# A nanobody against a GatB/YqeY domain-containing protein

The target is a GatB/YqeY domain-containing protein from Leptospiraceae.

Target sequence: MLFERMQKESLEARKARDTVKAGVLTTALSQVKAIAIDDGHRAPNDADVLKVVRQFLKSVEENLALAAQGKMDASRADAFKVEKEVLLSYLPQQMSADDLRAALKKSGAKNIGEAMKYLKANHDGQYDGKLASEIAKEVIV

Starting nanobody, numbered sequentially along the chain: QVQLQESGGGLVQAGGSLRLSCAASGSISDIIQAGWYRQAPGKQREFVAISGGSIINYAGSVKGRFTISRDNAKNTVYLQMNSLEPEDTAVYYCNVIVDDDDYWGQGTQVTVSA

Predicted structure:
């Protein structure tokens, strides 16, 4: 279960004094527990973990965009990068560029619209939308 | 061996502001996570605000009105509470995590009159 994995990895990061990893995981666990408490005090589940991970990723990516504009010191930018990597590890495995190329060639799609429709129909939730669009443009040209 | 002391609570009229402080003392290394929770009479303790790593998050009922912050040089965690409503009346508890250990304050009363 993702919740139990996150508990274990949080404890390991705290023992290793990996402050950035410990901070993001411990904070995510607190939020996962809050969701379950608000929903009739039920036990946390994997859907709760994924919801929190996606919410935190959105926040981290917004701050990384600020870093790319030069609005952030390097040590803070590095911390957000570490947090992004940690959070991504809890999402379902994402298709690589090569996986996407293979899938789109197999699809026979003739335009980008058909390509994206095929990926949604057959691989929904398994790919980064920006990467998929880039690969579709590459393959279909 | 960390002790937490909350302060800054009290009675305030609706629409007012308070700033809660949570000072940590003792043998302190880096604060990994800091948070604020509250418990109204007859209710269970609920999440208010949290800060850990680079993440800051709030309960929906306080988002936009409350701000958590930290002064690491003073080992102090703050909760700025603006536009207070009678529904914010509760005992507010700070929570910090330092290294392997989880610490809680004894709480400070916030009362918001209509």

All structures and effects here are computed rather than measured, and each outcome comes from comparing predicted interfaces.

## Step 1: G53T

G53T, in the binder's CDR2, ranks lower than the starting design. Gly53 lies in light contact with Gly23, Val24 and Glu83, all on target helices. With threonine in its place the complex cannot be modelled with confidence, so there are no reliable new contacts to read. A branched side chain may need more room than this spot offers, or the loop may depend on a backbone shape that favors glycine. The starting design remains the current lead.

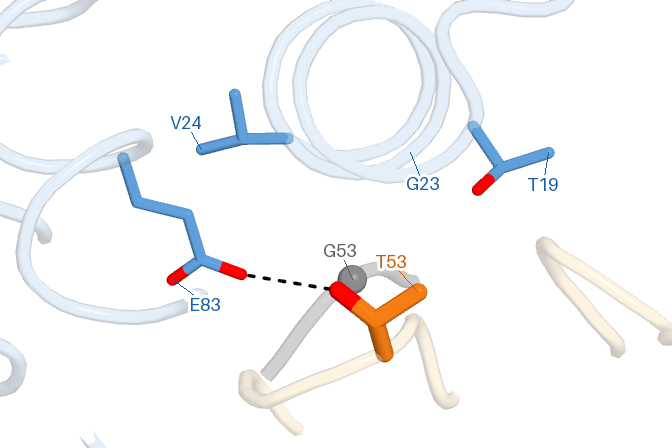
G53T near target Thr19, Gly23, Val24 and Glu83, with the old side chain in gray, the new one in orange and the target's residues in blue. Dashes in these pictures mark polar contacts in a single prediction; the description keeps to bonds found in a majority of the models.

## Step 2: D30E

D30E, in CDR1, leaves the ranking about where it was. The binder's Asp30 only grazes target Thr19, whereas glutamate, longer by one methylene, rests against that residue and forms a hydrogen bond with it. Elsewhere, the binder's Gln33 gains a hydrogen bond to target Thr27, while the backbone of its Gly52 loses one to the same threonine. The gains and the loss may cancel, and Asp30 stays.

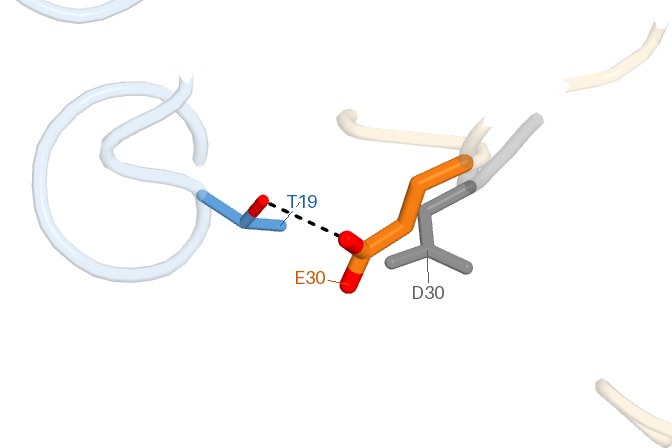
D30E beside target Thr19.

## Step 3: S54M

With S54M in CDR2, the design ranks higher. The binder's Ser54 touches target Phe80 and hydrogen-bonds to Glu83 through both its side chain and its backbone. Methionine gives up the side-chain bond but keeps the backbone one, and it lies along Arg76, Ala79, Phe80 and Glu83.

These target residues are spaced along one face of a helix. Although arginine and glutamate end in charged groups, their carbon stems can join alanine and phenylalanine in a largely nonpolar surface. Covering that surface with a long, flexible side chain seems to be worth more than the serine's hydrogen bond. The S54M design becomes the current lead.

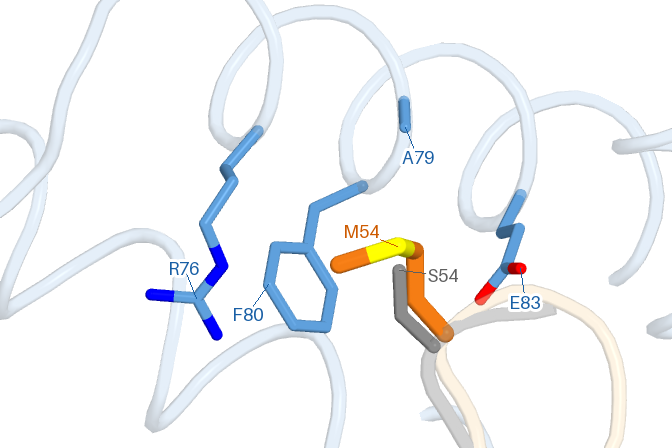
S54M with target Arg76, Ala79, Phe80 and Glu83.

## Step 4: N57V

N57V, also in CDR2, ranks above the current lead. The binder's Asn57 hydrogen-bonds to target Gln31 and Gln55. Valine can make neither bond, and instead sits against Gln31 and the ring of Phe56. There are shifts elsewhere too: the binder's Gln33 moves its hydrogen bond from the backbone of target Thr27 to the side chain, and the binder's Ile97 loses touch with target Thr26.

Polar groups must give up bonds to water before pairing with each other, so their net contribution can be small. A compact hydrophobic group beside an aromatic ring plausibly offers more here. Val57 is carried forward with Met54.

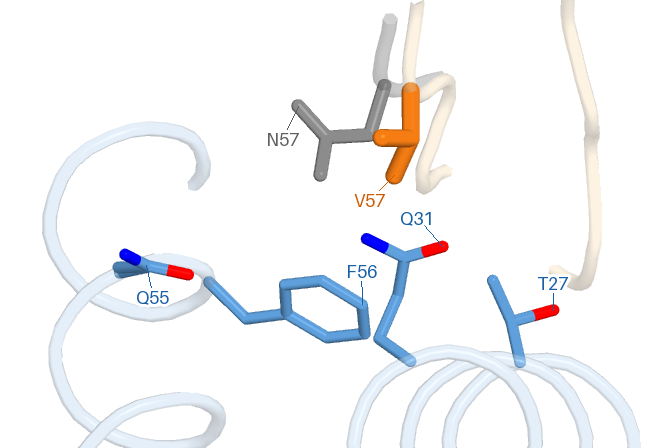
N57V among target Thr27, Gln31, Gln55 and Phe56.

## Step 5: I32Y

The CDR1 mutation I32Y lowers the ranking. The binder's Ile32 nestles against target Arg14 and Ala22. Tyrosine retains both contacts, reaches Thr19 and adds a hydrogen bond to the backbone of Arg14. These contacts alone do not explain the drop. One possibility is that a flat, bulky ring fits between the target's helices less comfortably than a compact aliphatic group. Ile32 is kept.

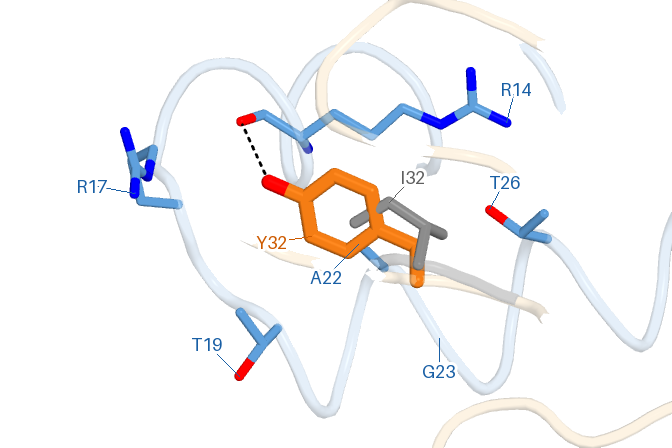
I32Y with target Arg14, Arg17, Thr19, Ala22, Gly23 and Thr26.

## Step 6: M54S

M54S returns serine to this CDR2 position, and the design ranks lower than the current lead. Serine recovers its side-chain hydrogen bond to target Glu83 and still touches Phe80, but the methionine's packing against Arg76, Ala79 and Glu83 is gone. The binder's Val57 also loses contact with target Gln31, while its Gln33 gains a hydrogen bond to the backbone of target Thr26.

The reversal agrees with step 3. Methionine is preferred to serine whether position 57 holds asparagine or valine, and it stays.

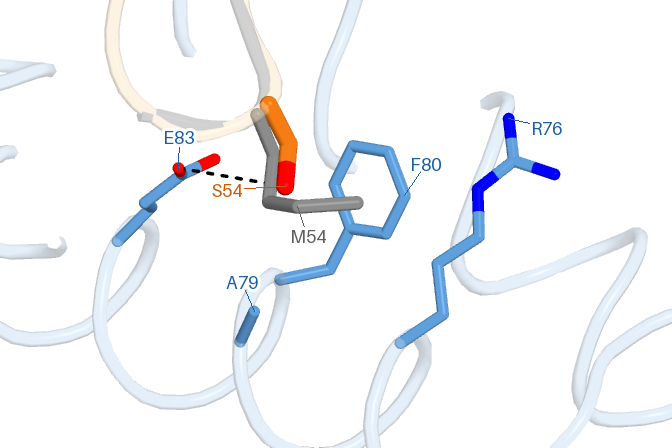
M54S beside target Arg76, Ala79, Phe80 and Glu83.

## Step 7: I55V

Shortening a CDR2 side chain through I55V gives a lower rank. The binder's Ile55 spans target Thr27 and Phe56, which lie on different helices. Valine has the same branching near the backbone but one carbon fewer, and it keeps only the Phe56 contact. The missing carbon probably leaves the space between the helices less well filled. The current lead retains Ile55.

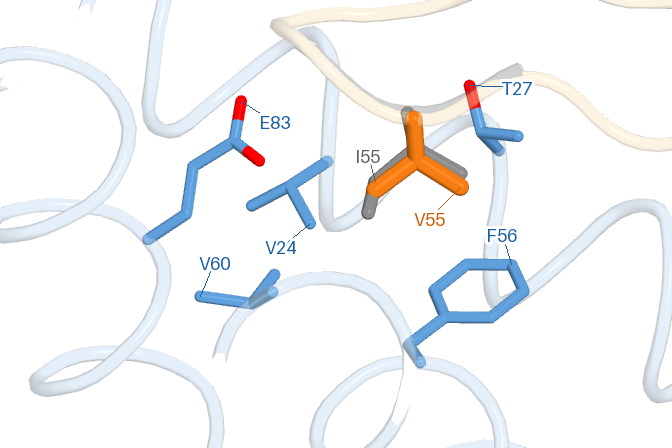
I55V with target Val24, Thr27, Phe56, Val60 and Glu83.

## Step 8: I55L

I55L ranks far lower than the current lead. Like valine, leucine still meets target Phe56 but loses Thr27. A new contact between the binder's framework residue Phe47 and target Ala34 does not make up the difference.

Leucine and isoleucine have the same atoms, but leucine branches one carbon farther from the backbone. The result therefore suggests that this site selects for shape as well as hydrophobicity, though the contacts do not show why leucine fares so much worse than valine. Ile55 stays.

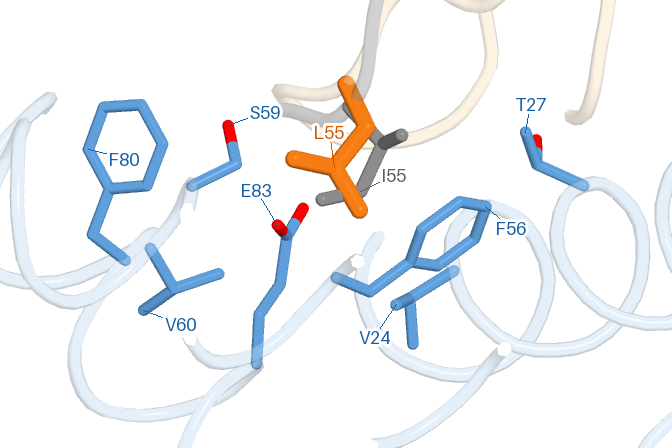
I55L among target Val24, Thr27, Phe56, Ser59, Val60, Phe80 and Glu83.

## Step 9: I32N

The ranking falls far below the current lead with I32N in CDR1. Asparagine keeps the isoleucine's contact with target Arg14 and touches Thr26, but leaves Ala22. The binder's neighboring Gln33 also loses its hydrogen bond to target Thr27.

The new amide finds no hydrogen-bonding partner on the target. Placing a polar group against a surface without replacing its bonds to water is usually costly, and that may be the penalty here. The mutation is dropped.

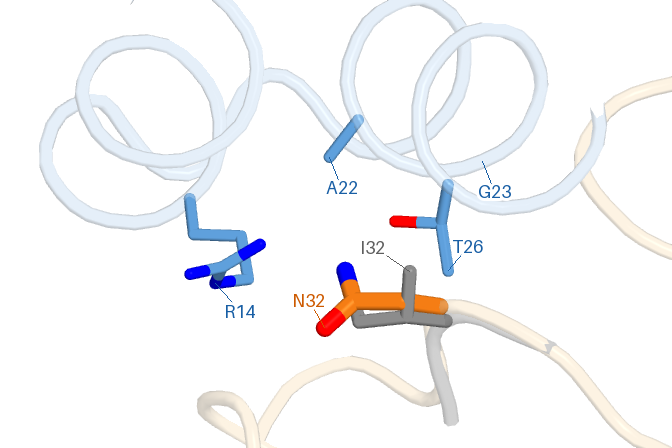
I32N near target Arg14, Ala22, Gly23 and Thr26.

## Step 10: I32V

I32V ranks about level with the current lead. Valine preserves the contacts with target Arg14 and Ala22 and adds Thr26. Taken with tyrosine and asparagine, this suggests that binder position 32 suits a compact, branched hydrophobic side chain, with some latitude in length. The same isoleucine-to-valine change is costly at position 55, so how conservative a mutation is depends on its surroundings. With no clear gain, Ile32 remains.

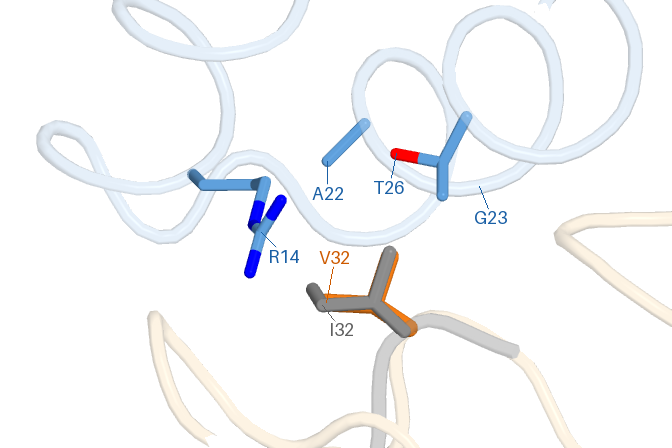
I32V near target Arg14, Ala22, Gly23 and Thr26.

## Step 11: D100G

In CDR3, D100G makes no clear difference to the ranking. The binder's Asp100 only brushes target Leu11 and Arg14, and glycine keeps just a faint contact with Arg14. An aspartate near an arginine might be expected to matter, but this one forms no salt bridge with it in the model and appears to contribute little. The current lead is unchanged.

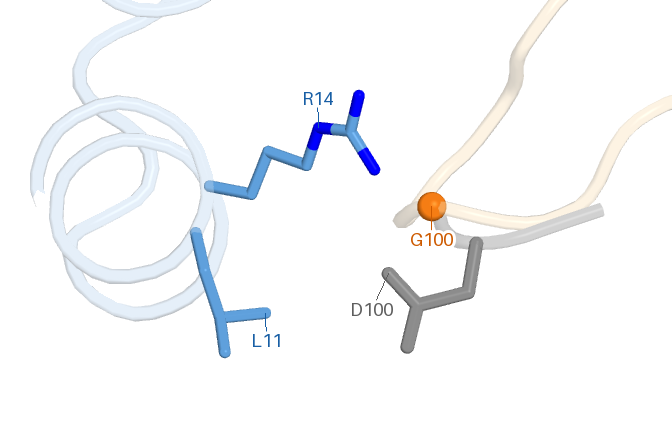
D100G beside target Leu11 and Arg14.

## Step 12: G53F

G53F, in CDR2, ranks far lower. In the current lead, Gly53 skims target Val20, Gly23, Val24 and Glu83. Phenylalanine lies against Thr19, Val20 and Ala79 instead. The binder's Val57 loses target Gln31, while its Gln33 gains a hydrogen bond to the backbone of target Thr27 and its Phe47 meets target Ala34.

Changes so far from the mutation suggest that the binder shifts to accommodate the ring. As with threonine, a side chain here seems to disturb the close approach that glycine permits. Gly53 is kept.

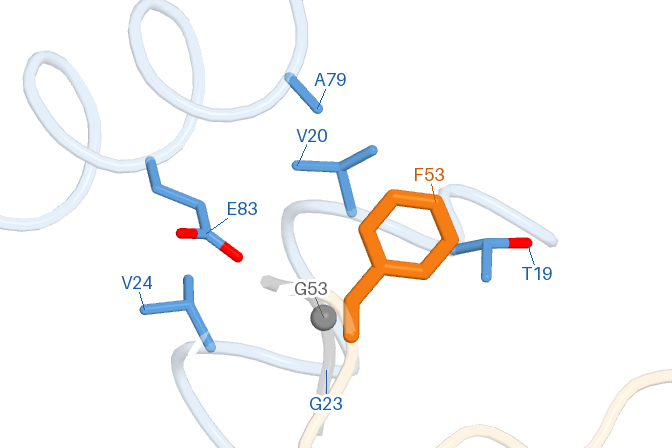
G53F with target Thr19, Val20, Gly23, Val24, Ala79 and Glu83.

## Step 13: G52Y

A far lower rank follows G52Y, at the adjacent CDR2 position. The binder's Gly52 hydrogen-bonds through its backbone to target Thr27, which brings the loop right up to the helix. The tyrosine variant yields no dependable model of the complex. Crowding or a change in the loop's backbone shape could be responsible, but neither can be confirmed from so uncertain a structure. Gly52 stays.

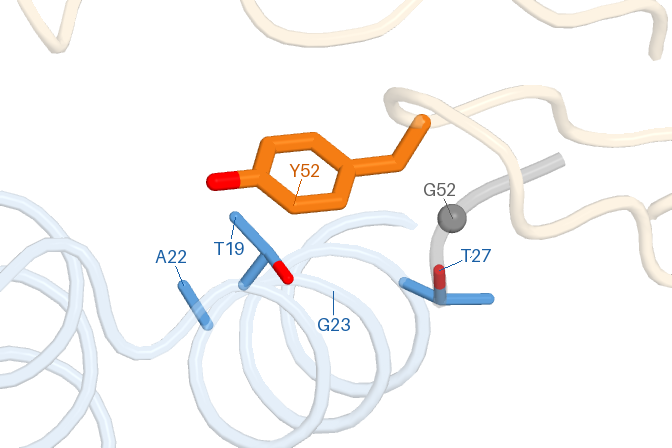
G52Y near target Thr19, Ala22, Gly23 and Thr27.

## Step 14: D100L

D100L, in CDR3, ranks higher than the current lead. Where aspartate makes only glancing contact with target Leu11 and Arg14, leucine settles against Arg14 and Lys15, and its backbone forms a hydrogen bond to Arg14.

Both of these target residues carry their positive charge at the end of a long hydrocarbon stem, which a leucine can cover while leaving the tips in water. Since glycine brings no gain here, removing the aspartate is unlikely to be enough, and the benefit probably comes from the new contacts. Leu100 joins Met54 and Val57 in the current lead.

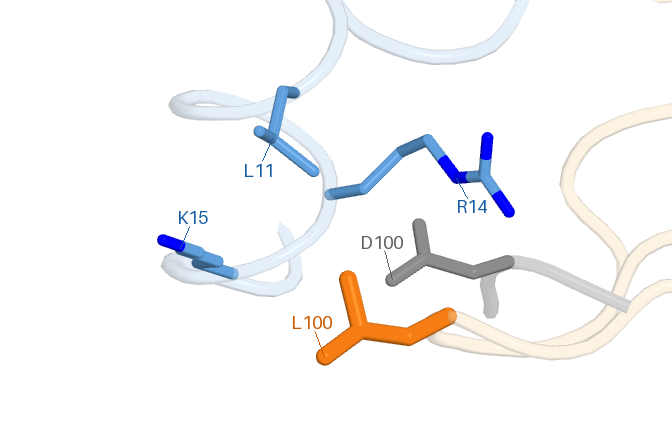
D100L with target Leu11, Arg14 and Lys15.

## Step 15: I55F

With I55F in CDR2, the design ranks far lower. Phenylalanine keeps target Phe56 and reaches Val24, Val60 and Glu83, but gives up the isoleucine's contact with Thr27. The binder's Val57 now touches that threonine, and its Gln33 gains hydrogen bonds to the backbone and side chain of target Thr26. In CDR1, Asp30 loses the salt bridge to target Arg17 that it has in the current lead, and Ile32 loses contact with target Thr19.

The larger ring seems to find room at the expense of the fit elsewhere. Valine, leucine and phenylalanine all lose Thr27, which points to the value of spanning Thr27 and Phe56 together. Ile55 is retained.

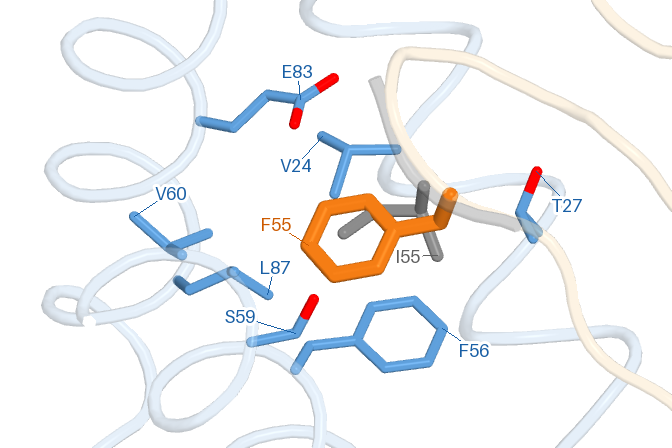
I55F among target Val24, Thr27, Phe56, Ser59, Val60, Glu83 and Leu87.

## Step 16: G52A

G52A ranks far below the current lead. As with tyrosine, the predicted placement of the binder is too uncertain to say what becomes of the backbone hydrogen bond from this CDR2 position to target Thr27. Alanine adds only a methyl group, so the problem is not peculiar to large rings. The position apparently has no room for a side chain, or needs backbone angles that glycine adopts most easily. Gly52 remains.

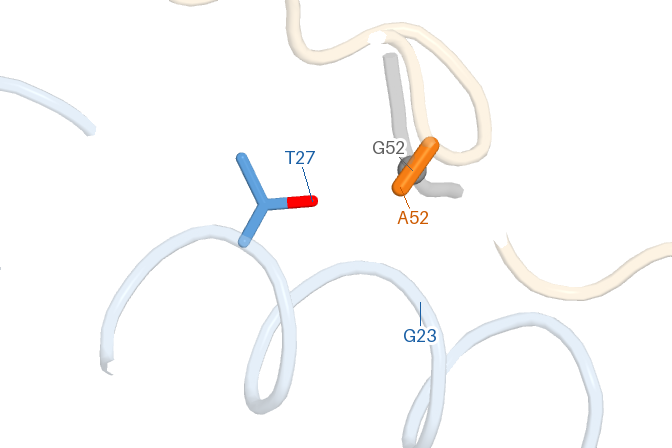
G52A beside target Gly23 and Thr27.

## Step 17: D30T

The ranking holds roughly steady with D30T in CDR1. The binder's Asp30 forms a salt bridge with Arg17, on a target loop. Threonine gives this up and leans against target Thr19, while the binder's Gln33 gains a hydrogen bond to the backbone of target Thr26. The salt bridge thus appears replaceable, in keeping with the neutral result for glutamate at this position. Asp30 is left in place.

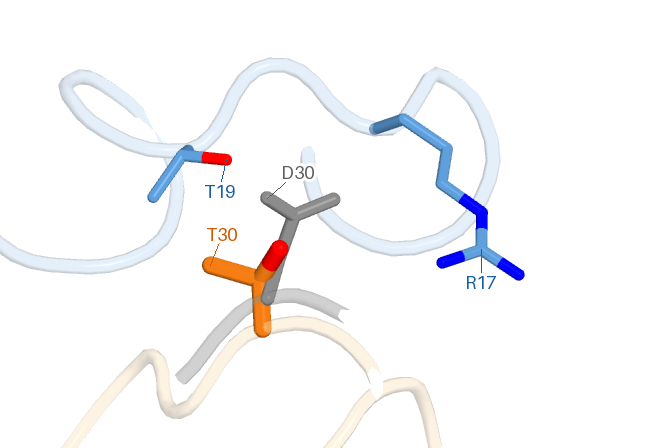
D30T with target Arg17 and Thr19.

## The final design

The best design carries S54M+N57V+D100L and ranks far higher than the starting nanobody. Its interface is predicted with confidence, though binding itself is untested.

Final sequence: QVQLQESGGGLVQAGGSLRLSCAASGSISDIIQAGWYRQAPGKQREFVAISGGMIIVYAGSVKGRFTISRDNAKNTVYLQMNSLEPEDTAVYYCNVIVDLDDYWGQGTQVTVSA

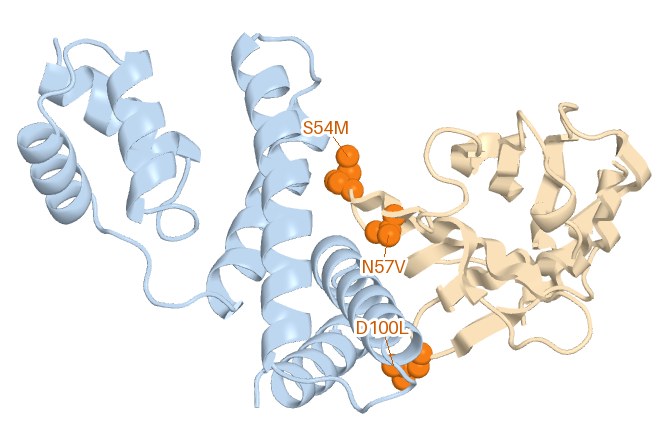
The whole final complex, with the target in pale blue, the binder in pale orange and the side chains that differ from the start as orange spheres.

## What this target wants from a binder

The predictions favor well-fitted nonpolar side chains on the target's helical faces, with CDR2 carrying much of the interface. Binder position 54 suits a long, flexible methionine across target Arg76, Ala79, Phe80 and Glu83. Position 55 calls for isoleucine between target Thr27 and Phe56, and position 57 prefers valine to asparagine beside target Gln31 and Phe56. Positions 52 and 53 are best left as glycines, with the backbone of Gly52 bonded to target Thr27.

In CDR1, position 32 favors isoleucine or valine near target Ala22, while position 30 tolerates aspartate, glutamate or threonine. In CDR3, Leu100 is favored against target Arg14 and Lys15. The modelled interface also has polar links whose binder residues were never varied: Ser29 to target Arg17, Gln33 to target Thr27 and Ser30, and Asp99 to target Arg14 and Arg17.

The predictions argue against adding side chains at binder positions 52 and 53, changing the size or branching of Ile55, or putting an aromatic ring or a polar amide at position 32. Extra contacts alone do not earn a higher rank here. The favored mutations cover nonpolar surface, including the stems of charged residues, while preserving the close fit of CDR2.